Design review of a minibinder against a bacterial DUF3168 domain-containing protein

The starting design was a helical minibinder of 81 residues, modelled against a bacterial DUF3168 domain-containing protein. All structures and outcomes here were computed rather than measured, with each effect on binding inferred from a predicted complex and how well its interface scored.

Target sequence: MEGTISDALEKVREALEGSGGLAESLEALRASYPIPLTDWQETRVEIARAPAEMEEKSRTLKYPRYSIAVEKIQNGRDERFRRFSGTLKVAVEIRVSQDRLDGITESLYWHVDAVRDVIERKAGCLSEGLVLTGEYEVQVEGVKKGGLNFLQSAKVVCPVLMSRR

Starting binder sequence: SFLFDQIAKNFKDDDSDYEKVVEIAREVLSGKGKASKENIKILEKMIKKLEKKLEDGTSPDPDLTDDNILLLRALLEIAQN

Co-folded model of the target and the binder:
Amino acid sequence: MEGTISDALEKVREALEGSGGLAESLEALRASYPIPLTDWQETRVEIARAPAEMEEKSRTLKYPRYSIAVEKIQNGRDERFRRFSGTLKVAVEIRVSQDRLDGITESLYWHVDAVRDVIERKAGCLSEGLVLTGEYEVQVEGVKKGGLNFLQSAKVVCPVLMSRR
Amino acid sequence: SFLFDQIAKNFKDDDSDYEKVVEIAREVLSGKGKASKENIKILEKMIKKLEKKLEDGTSPDPDLTDDNILLLRALLEIAQN
Repeated sequence: MEGTISDALEKVREALEGSGGLAESLEALRASYPIPLTDWQETRVEIARAPAEMEEKSRTLKYPRYSIAVEKIQNGRDERFRRFSGTLKVAVEIRVSQDRLDGITESLYWHVDAVRDVIERKAGCLSEGLVLTGEYEVQVEGVKKGGLNFLQSAKVVCPVLMSRR
Repeated sequence: SFLFDQIAKNFKDDDSDYEKVVEIAREVLSGKGKASKENIKILEKMIKKLEKKLEDGTSPDPDLTDDNILLLRALLEIAQN
């Protein structure tokens, strides 16, 4: 078991993409709501490596898009029997795009709710020395217009407790 | 959630302190929200007890003890918010 940031991000990605993850949460939301959720293509989660703006300009993109990155690392240093004990603030970013303004924010909220559902259900040990608390904070950005399409994003920021002996 | 299942599994020994921790976890994680000040102190005392075992080298399974500390810290964070 590694106490690396990269390993922690992979475990979060697996929690979102894997069994009991986003696909299951989206199906449950579709079943619970009387208004059809806009179709989604994939629940693939990317680990962010470059500024999203640069990536978007260089490729044909599918929406919705989910990506994760670490926003903040807090080292506890209170425990001299460990090499590291602290908290990672992992942001799950969701982006939606469509050619109509009507409904874009509702579509975004449905995907945010799916991410929230996974975080709540999978709270606990993701692996040895890595615990998802099940808490989160949601940050919703305003709608942007990029040519003929509208874009909107949100972040679900969740604490992950990490310990390395 | 996995959190309750893991706490219940890891603190299942016939120990009154463990039984109380599991009961607190059931109450907090079943949606009742914040825990009483007394229950918060119970969780904090258990965390300190486990940390002492790691510090003193008396834990029979230090990796499991460390995971249990992390689980209780997650529970404590939820119980206080």

The binder met the target with three helices. Helix 1 lay against target residues Arg121 to Cys125, forming backbone hydrogen bonds there. Helix 3 reached the target loop holding Glu79, Phe81 and Arg82. Helix 4 crossed the strands bearing Val131 and Ser163, with the target's Glu128 and Arg165 near its beginning and Glu135 near its end. Each round made one or more swaps in the incumbent, the best design up to that point, and was compared with it.

Round 1. Swapping Leu3 to His, in helix 1, was predicted to diminish binding. The leucine had rested against the target's Ala123 and Gly124 while its backbone hydrogen-bonded to that of Ala123. The variant could not be placed reliably on the target, perhaps because a polar, flat ring fitted this small nonpolar patch poorly.

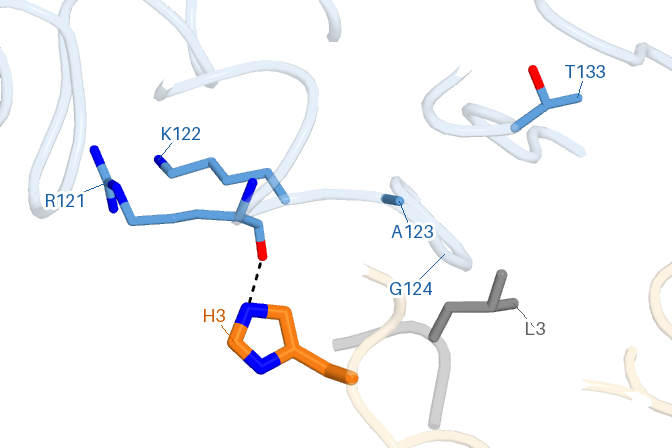
Leu3 to His is shown near target residues Arg121 to Gly124 and Thr133, with the old side chain gray, the new one orange and the target's residues blue. Here and below, any dashes link polar atoms that lie close in one sampled model; the text counts only contacts that most of the models share.

Round 2. With Asp63 to Lys, early in helix 4, predicted affinity was lower. The aspartate had formed a salt bridge with the target's Arg165 while sitting close to the like-charged Glu128. Reversing the charge may simply have traded one repulsion for another, though the resulting complex was too uncertain to show this.

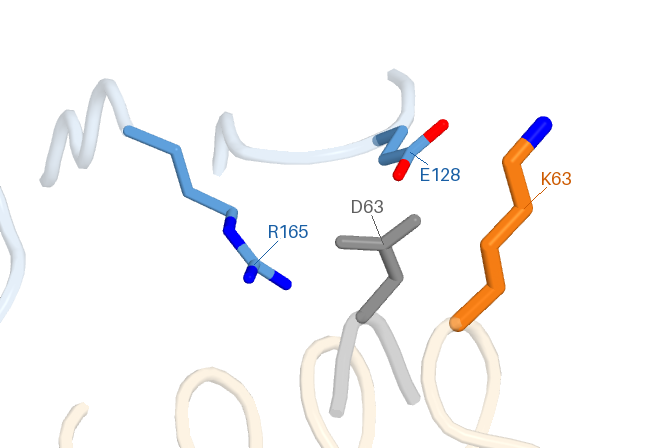
Asp63 to Lys is shown with the target's Glu128 and Arg165.

Round 3. Leu70 to Ala, in the middle of helix 4, was inferior by the score. The leucine had covered the target's Gly129, Val131 and Ser163. Alanine's methyl group probably left that surface unfilled, and no dependable binding arrangement emerged. The starting design remained the incumbent.

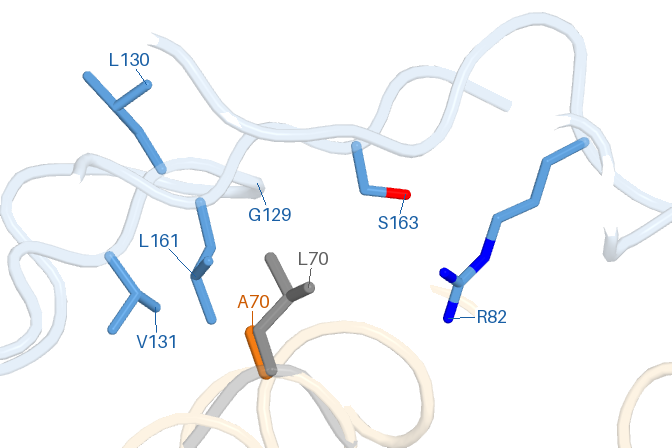
Leu70 to Ala is laid onto the earlier design's pose, with target residues including Gly129, Val131, Leu161 and Ser163.

Round 4. Glu51 to Asp, in helix 3, was predicted to boost binding. The glutamate had touched the target's Phe81 but lay near the negative Glu79. The shorter aspartate kept the Phe81 contact, avoided Glu79 in this model and formed a salt bridge with Arg82. The same charge thus seemed better placed at a shorter reach, and Asp51 was carried forward.

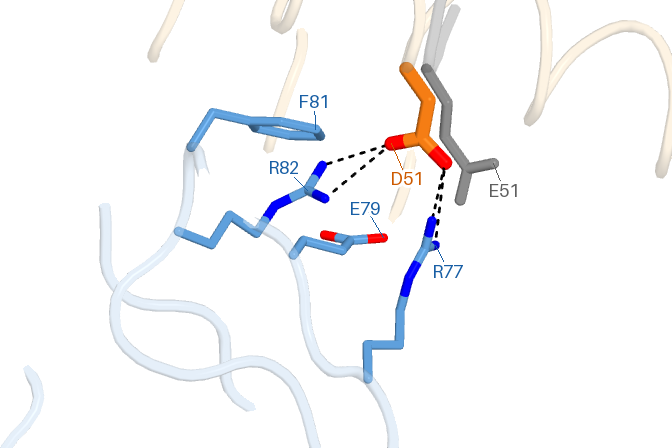
Glu51 to Asp is shown with the target's Arg77, Glu79, Phe81 and Arg82.

Round 5. The swap of Asp63 to Thr was predicted to stabilize the complex. Threonine still touched the target's Glu128, now without a like charge. It gave up the salt bridge with Arg165, and the binder's Arg73 lost a hydrogen bond to the target's Ser85. Taken with the lysine result, this suggested that a small neutral residue suited a spot between opposite charges. Thr63 joined the incumbent.

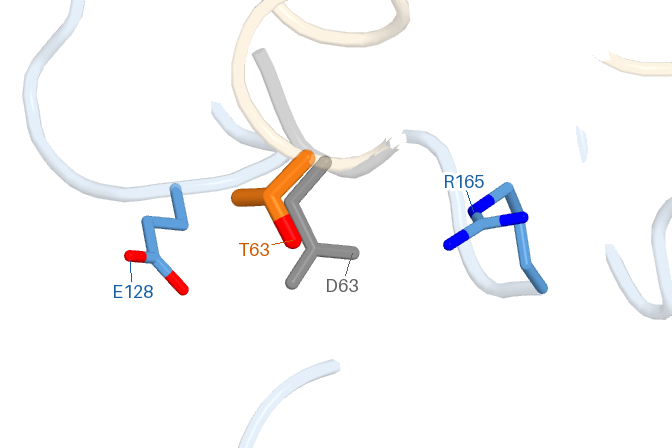
Asp63 to Thr is shown with the target's Glu128 and Arg165.

Round 6. Pro62 to Glu, Leu70 to Glu and Glu77 to Met, all in helix 4, were together predicted to diminish binding sharply. Pro62 had only grazed the target's Arg165, Leu70 had covered Gly129, Val131, Leu161 and Ser163, and Glu77 had lain near the like-charged Glu135. The variant found no trustworthy placement. Burying a charge at position 70 was a plausible cause, but the three swaps could not be separated.

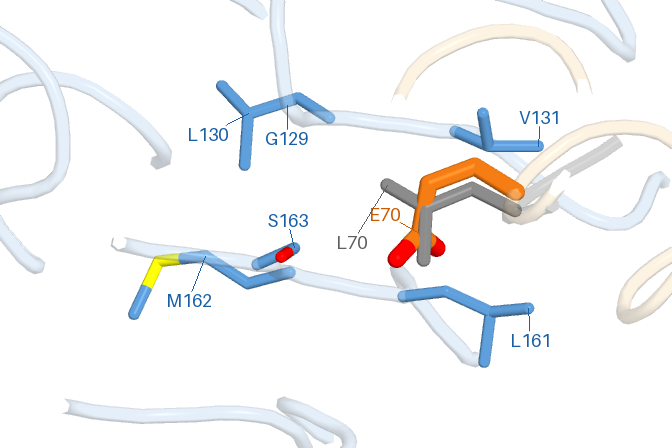
Leu70 to Glu is laid onto the earlier design's pose, with the target's Gly129 to Val131 and Leu161 to Ser163.

Round 7. Predicted affinity was far lower with Gln6 to Arg in helix 1, plus Leu70 to Phe and Arg73 to Asn in helix 4. Gln6 had lain against the target's Gly124 and Cys125, hydrogen-bonding to the Cys125 backbone, and Arg73 had made a salt bridge with Glu79. Disturbing these or crowding Leu70's site could each have mattered, and the uncertain model singled out none.

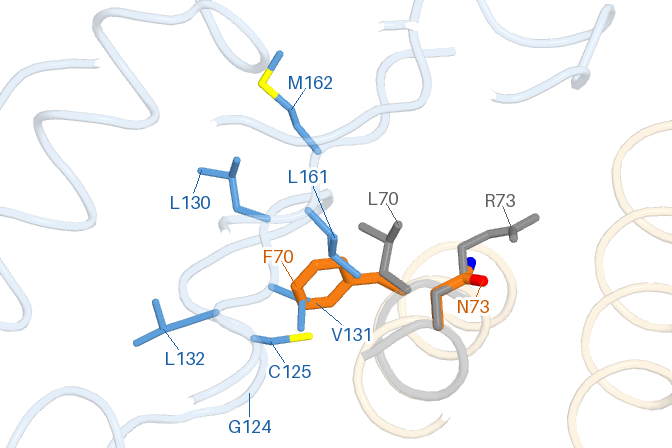
Leu70 to Phe and Arg73 to Asn are laid onto the earlier design's pose, with target residues including Gly124, Cys125, Val131 and Leu161.

Round 8. Leu3 to Ile was far inferior by the score. Leucine's contacts with the target's Ala123 and Gly124 gave way to a complex that could not be modelled with confidence. Isoleucine is as nonpolar as leucine but branches nearer the backbone. Alongside histidine, it suggested that this position depended on leucine's particular shape.

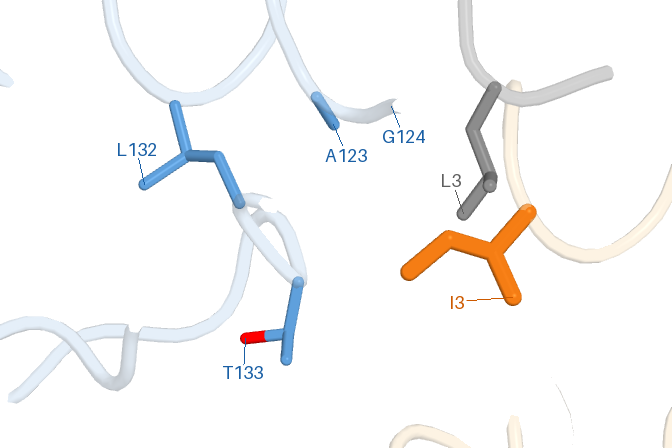
Leu3 to Ile is shown with the target's Ala123, Gly124, Leu132 and Thr133.

Round 9. Asp51 to Tyr was predicted to destabilize the complex greatly. In the incumbent, the aspartate held its salt bridge with the target's Arg82, although it was by then close to Glu79 as well. Tyrosine could not supply that charge pairing and may have been too bulky for the loop. Its placement on the target was unresolved.

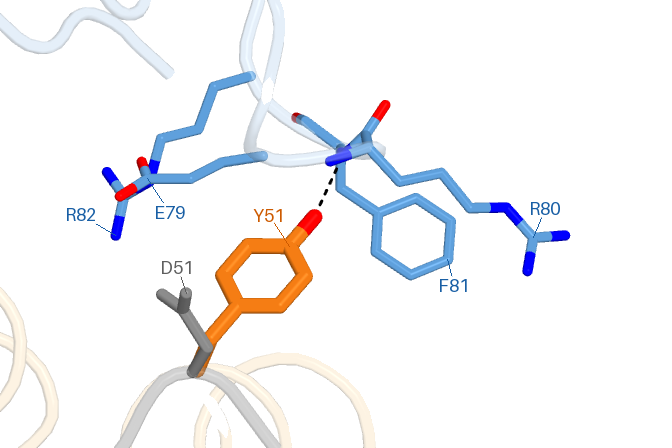
Asp51 to Tyr is shown with target residues Glu79 to Arg82.

Round 10. Changing Phe2 to Tyr, in helix 1, gave much lower predicted affinity. Like phenylalanine, tyrosine touched the target's Lys122 and made a backbone hydrogen bond with Arg121, and it added another with Ala123. Elsewhere, the binder's Leu70 lost contact with the target's Leu161. These modest changes did not explain so large a drop.

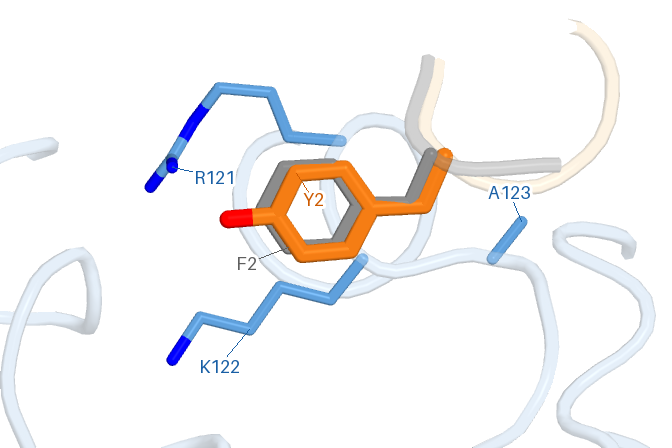
Phe2 to Tyr is shown with the target's Arg121, Lys122 and Ala123.

Round 11. Phe2 to Gln was superior by the score. Glutamine made backbone hydrogen bonds with the target's Arg121 and Ala123 but dropped the Lys122 contact, while the binder's Thr63 gained a hydrogen bond to the target's Arg165. Tyrosine had made the same backbone bonds, so they alone could not explain the gain. A flexible polar side chain may have suited this charged edge better than a ring. Gln2 was kept.

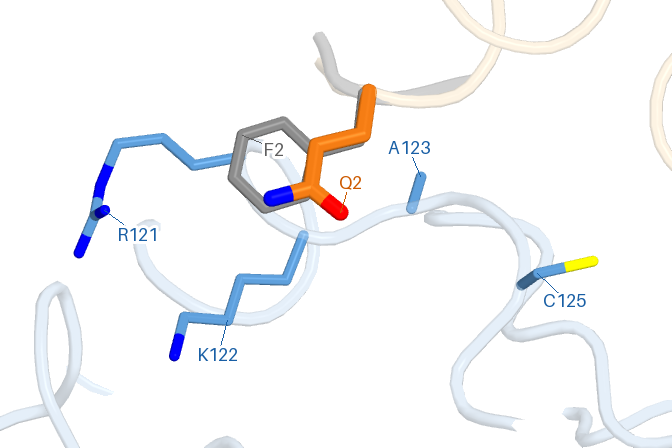
Phe2 to Gln is shown with the target's Arg121, Lys122, Ala123 and Cys125.

Round 12. Lys12 to Ser, in a binder loop, left predicted affinity essentially unchanged. Neither residue made lasting contact with the target, which was consistent with a neutral result. The incumbent retained Lys12.

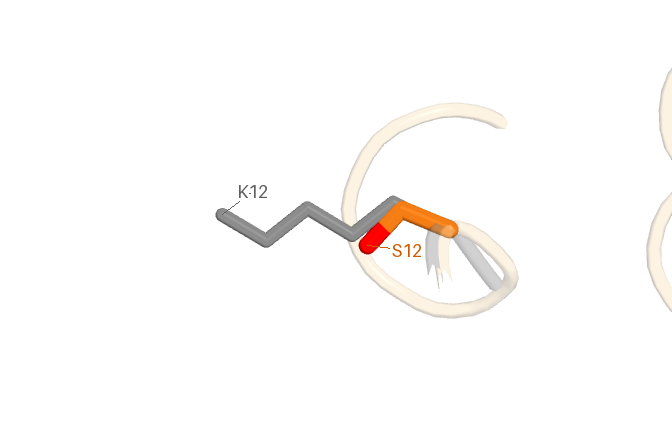
Lys12 to Ser is shown, with no target residue near enough to be drawn.

Round 13. Glu77 to Arg, late in helix 4, was predicted to diminish binding. Arginine replaced the like-charge approach to the target's Glu135 with a salt bridge and touched Pro159, but it came near the positive Lys89. Across the interface, the binder's Gln2 traded its Ala123 bond for more contact with Arg121, and Leu70 reached Leu130, while Leu54 left Phe81 and Thr63 left Glu128. The new repulsion and these shifts may have outweighed the salt bridge, and the swap was set aside.

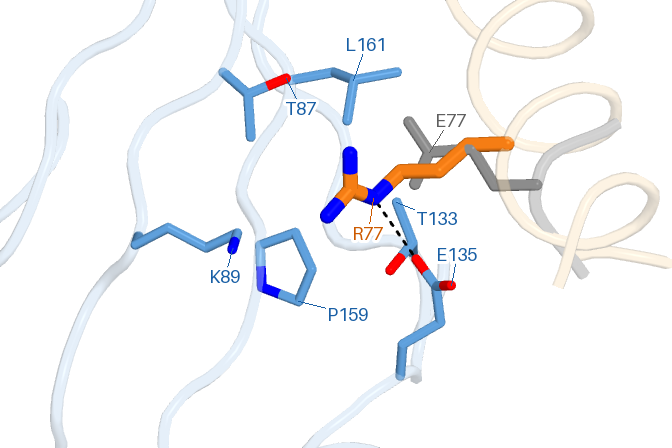
Glu77 to Arg is shown with target residues including Lys89, Glu135, Pro159 and Leu161.

Round 14. The combination of Gln6 to Glu in helix 1, Glu55 to Met in helix 3 and Asn81 to Tyr at the C-terminus was predicted to destabilize the complex severely. Gln6 had hydrogen-bonded to the target's Cys125 backbone, Glu55 had touched Phe81, and Asn81 had hydrogen-bonded to Glu135. No credible arrangement was predicted for the variant. Losing either amide's hydrogen bond could have contributed, but no swap was isolated.

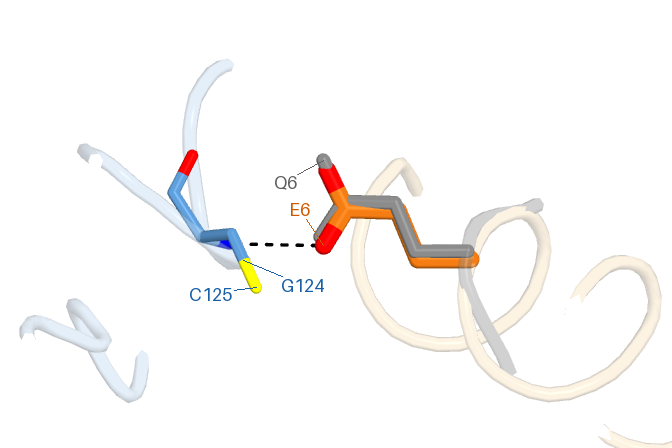
Gln6 to Glu is shown with the target's Gly124 and Cys125.

Round 15. Asp67 to Asn, Glu77 to Arg and Ile78 to Asn, all in helix 4, together gave higher predicted affinity. Asn67 kept the hydrogen bond to the target's Gly129 backbone while shedding a negative charge and the Cys125 contact. Arg77 formed a salt bridge with Glu135 and lay along Pro159 and Leu161, this time clear of Lys89. Position 78 exchanged its contact with Glu135 for a hydrogen bond to the Thr133 backbone. The binder's Asp51, Ile69 and Arg73 gained contacts with the target's Asp78 or Glu79, while Leu54 lost Phe81, Leu71 lost Cys125 and Thr63 lost its bond to Arg165. Since Arg77 alone had scored lower, the gain apparently required one or both asparagines. All three swaps entered the incumbent.

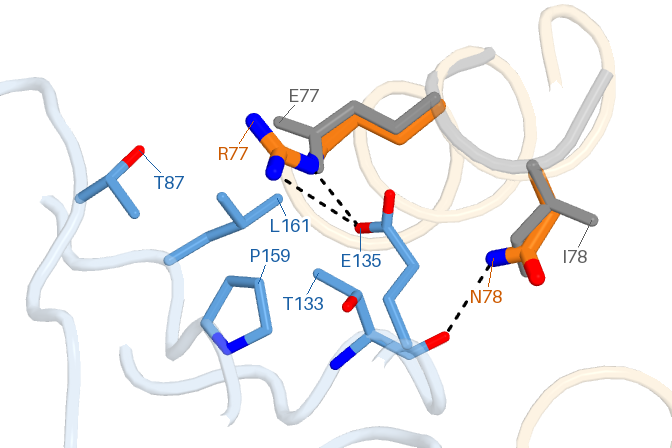
Glu77 to Arg and Ile78 to Asn are shown with the target's Thr87, Thr133, Glu135, Pro159 and Leu161.

Round 16. Arg77 to Lys was inferior by the score. Lysine touched the target's Thr133, Glu135 and Pro159 but lacked the salt bridge and the Leu161 contact. The binder's Leu54 regained Phe81, whereas Asp51 and Ile69 lost Glu79, and Leu70 lost Met162. Arginine's longer reach and broad guanidinium group probably mattered beyond charge alone, and Arg77 stayed.

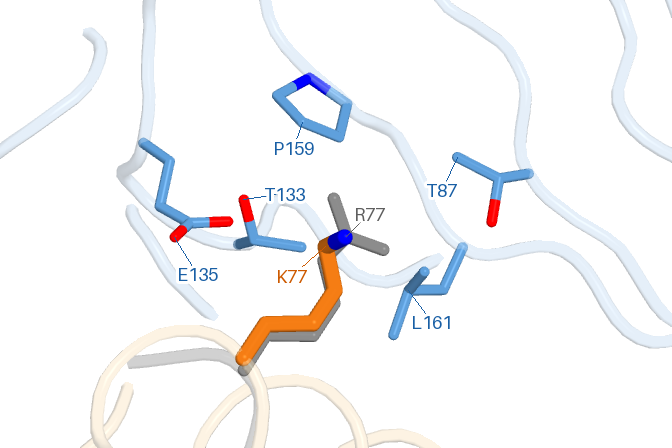
Arg77 to Lys is shown with the target's Thr87, Thr133, Glu135, Pro159 and Leu161.

The best design overall came from round 15 and differed from the start by Gln2, Asp51, Thr63, Asn67, Arg77 and Asn78. It was far superior to the starting design by the score, and its interface was predicted with confidence.

Final binder sequence: SQLFDQIAKNFKDDDSDYEKVVEIAREVLSGKGKASKENIKILEKMIKKLDKKLEDGTSPDPTLTDNNILLLRALLRNAQN

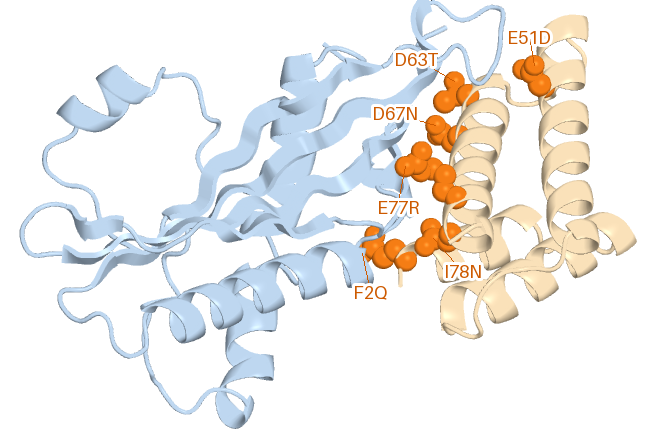
The whole final complex is shown with the target pale blue, the binder pale orange and the side chains that differ from the start as orange spheres.

For this target, the predictions favored leucine at binder position 3, against Ala123 and Gly124, and at position 70, over Val131 and Leu161. Around these they favored glutamine at 2, a short acid at 51 facing Arg82, and a small neutral residue at 63 between Glu128 and Arg165. Arginine at 77, paired with Glu135, was favored when accompanied by asparagines at 67 and 78, which bonded to the target's backbone. The binder's Gln6, Asp66, Arg73 and Asn81 also held polar contacts in the final model, though none was tested alone. The predictions argued against reshaping Leu3, shrinking Leu70, placing tyrosine at 2 or 51, and using lysine at 63 or 77.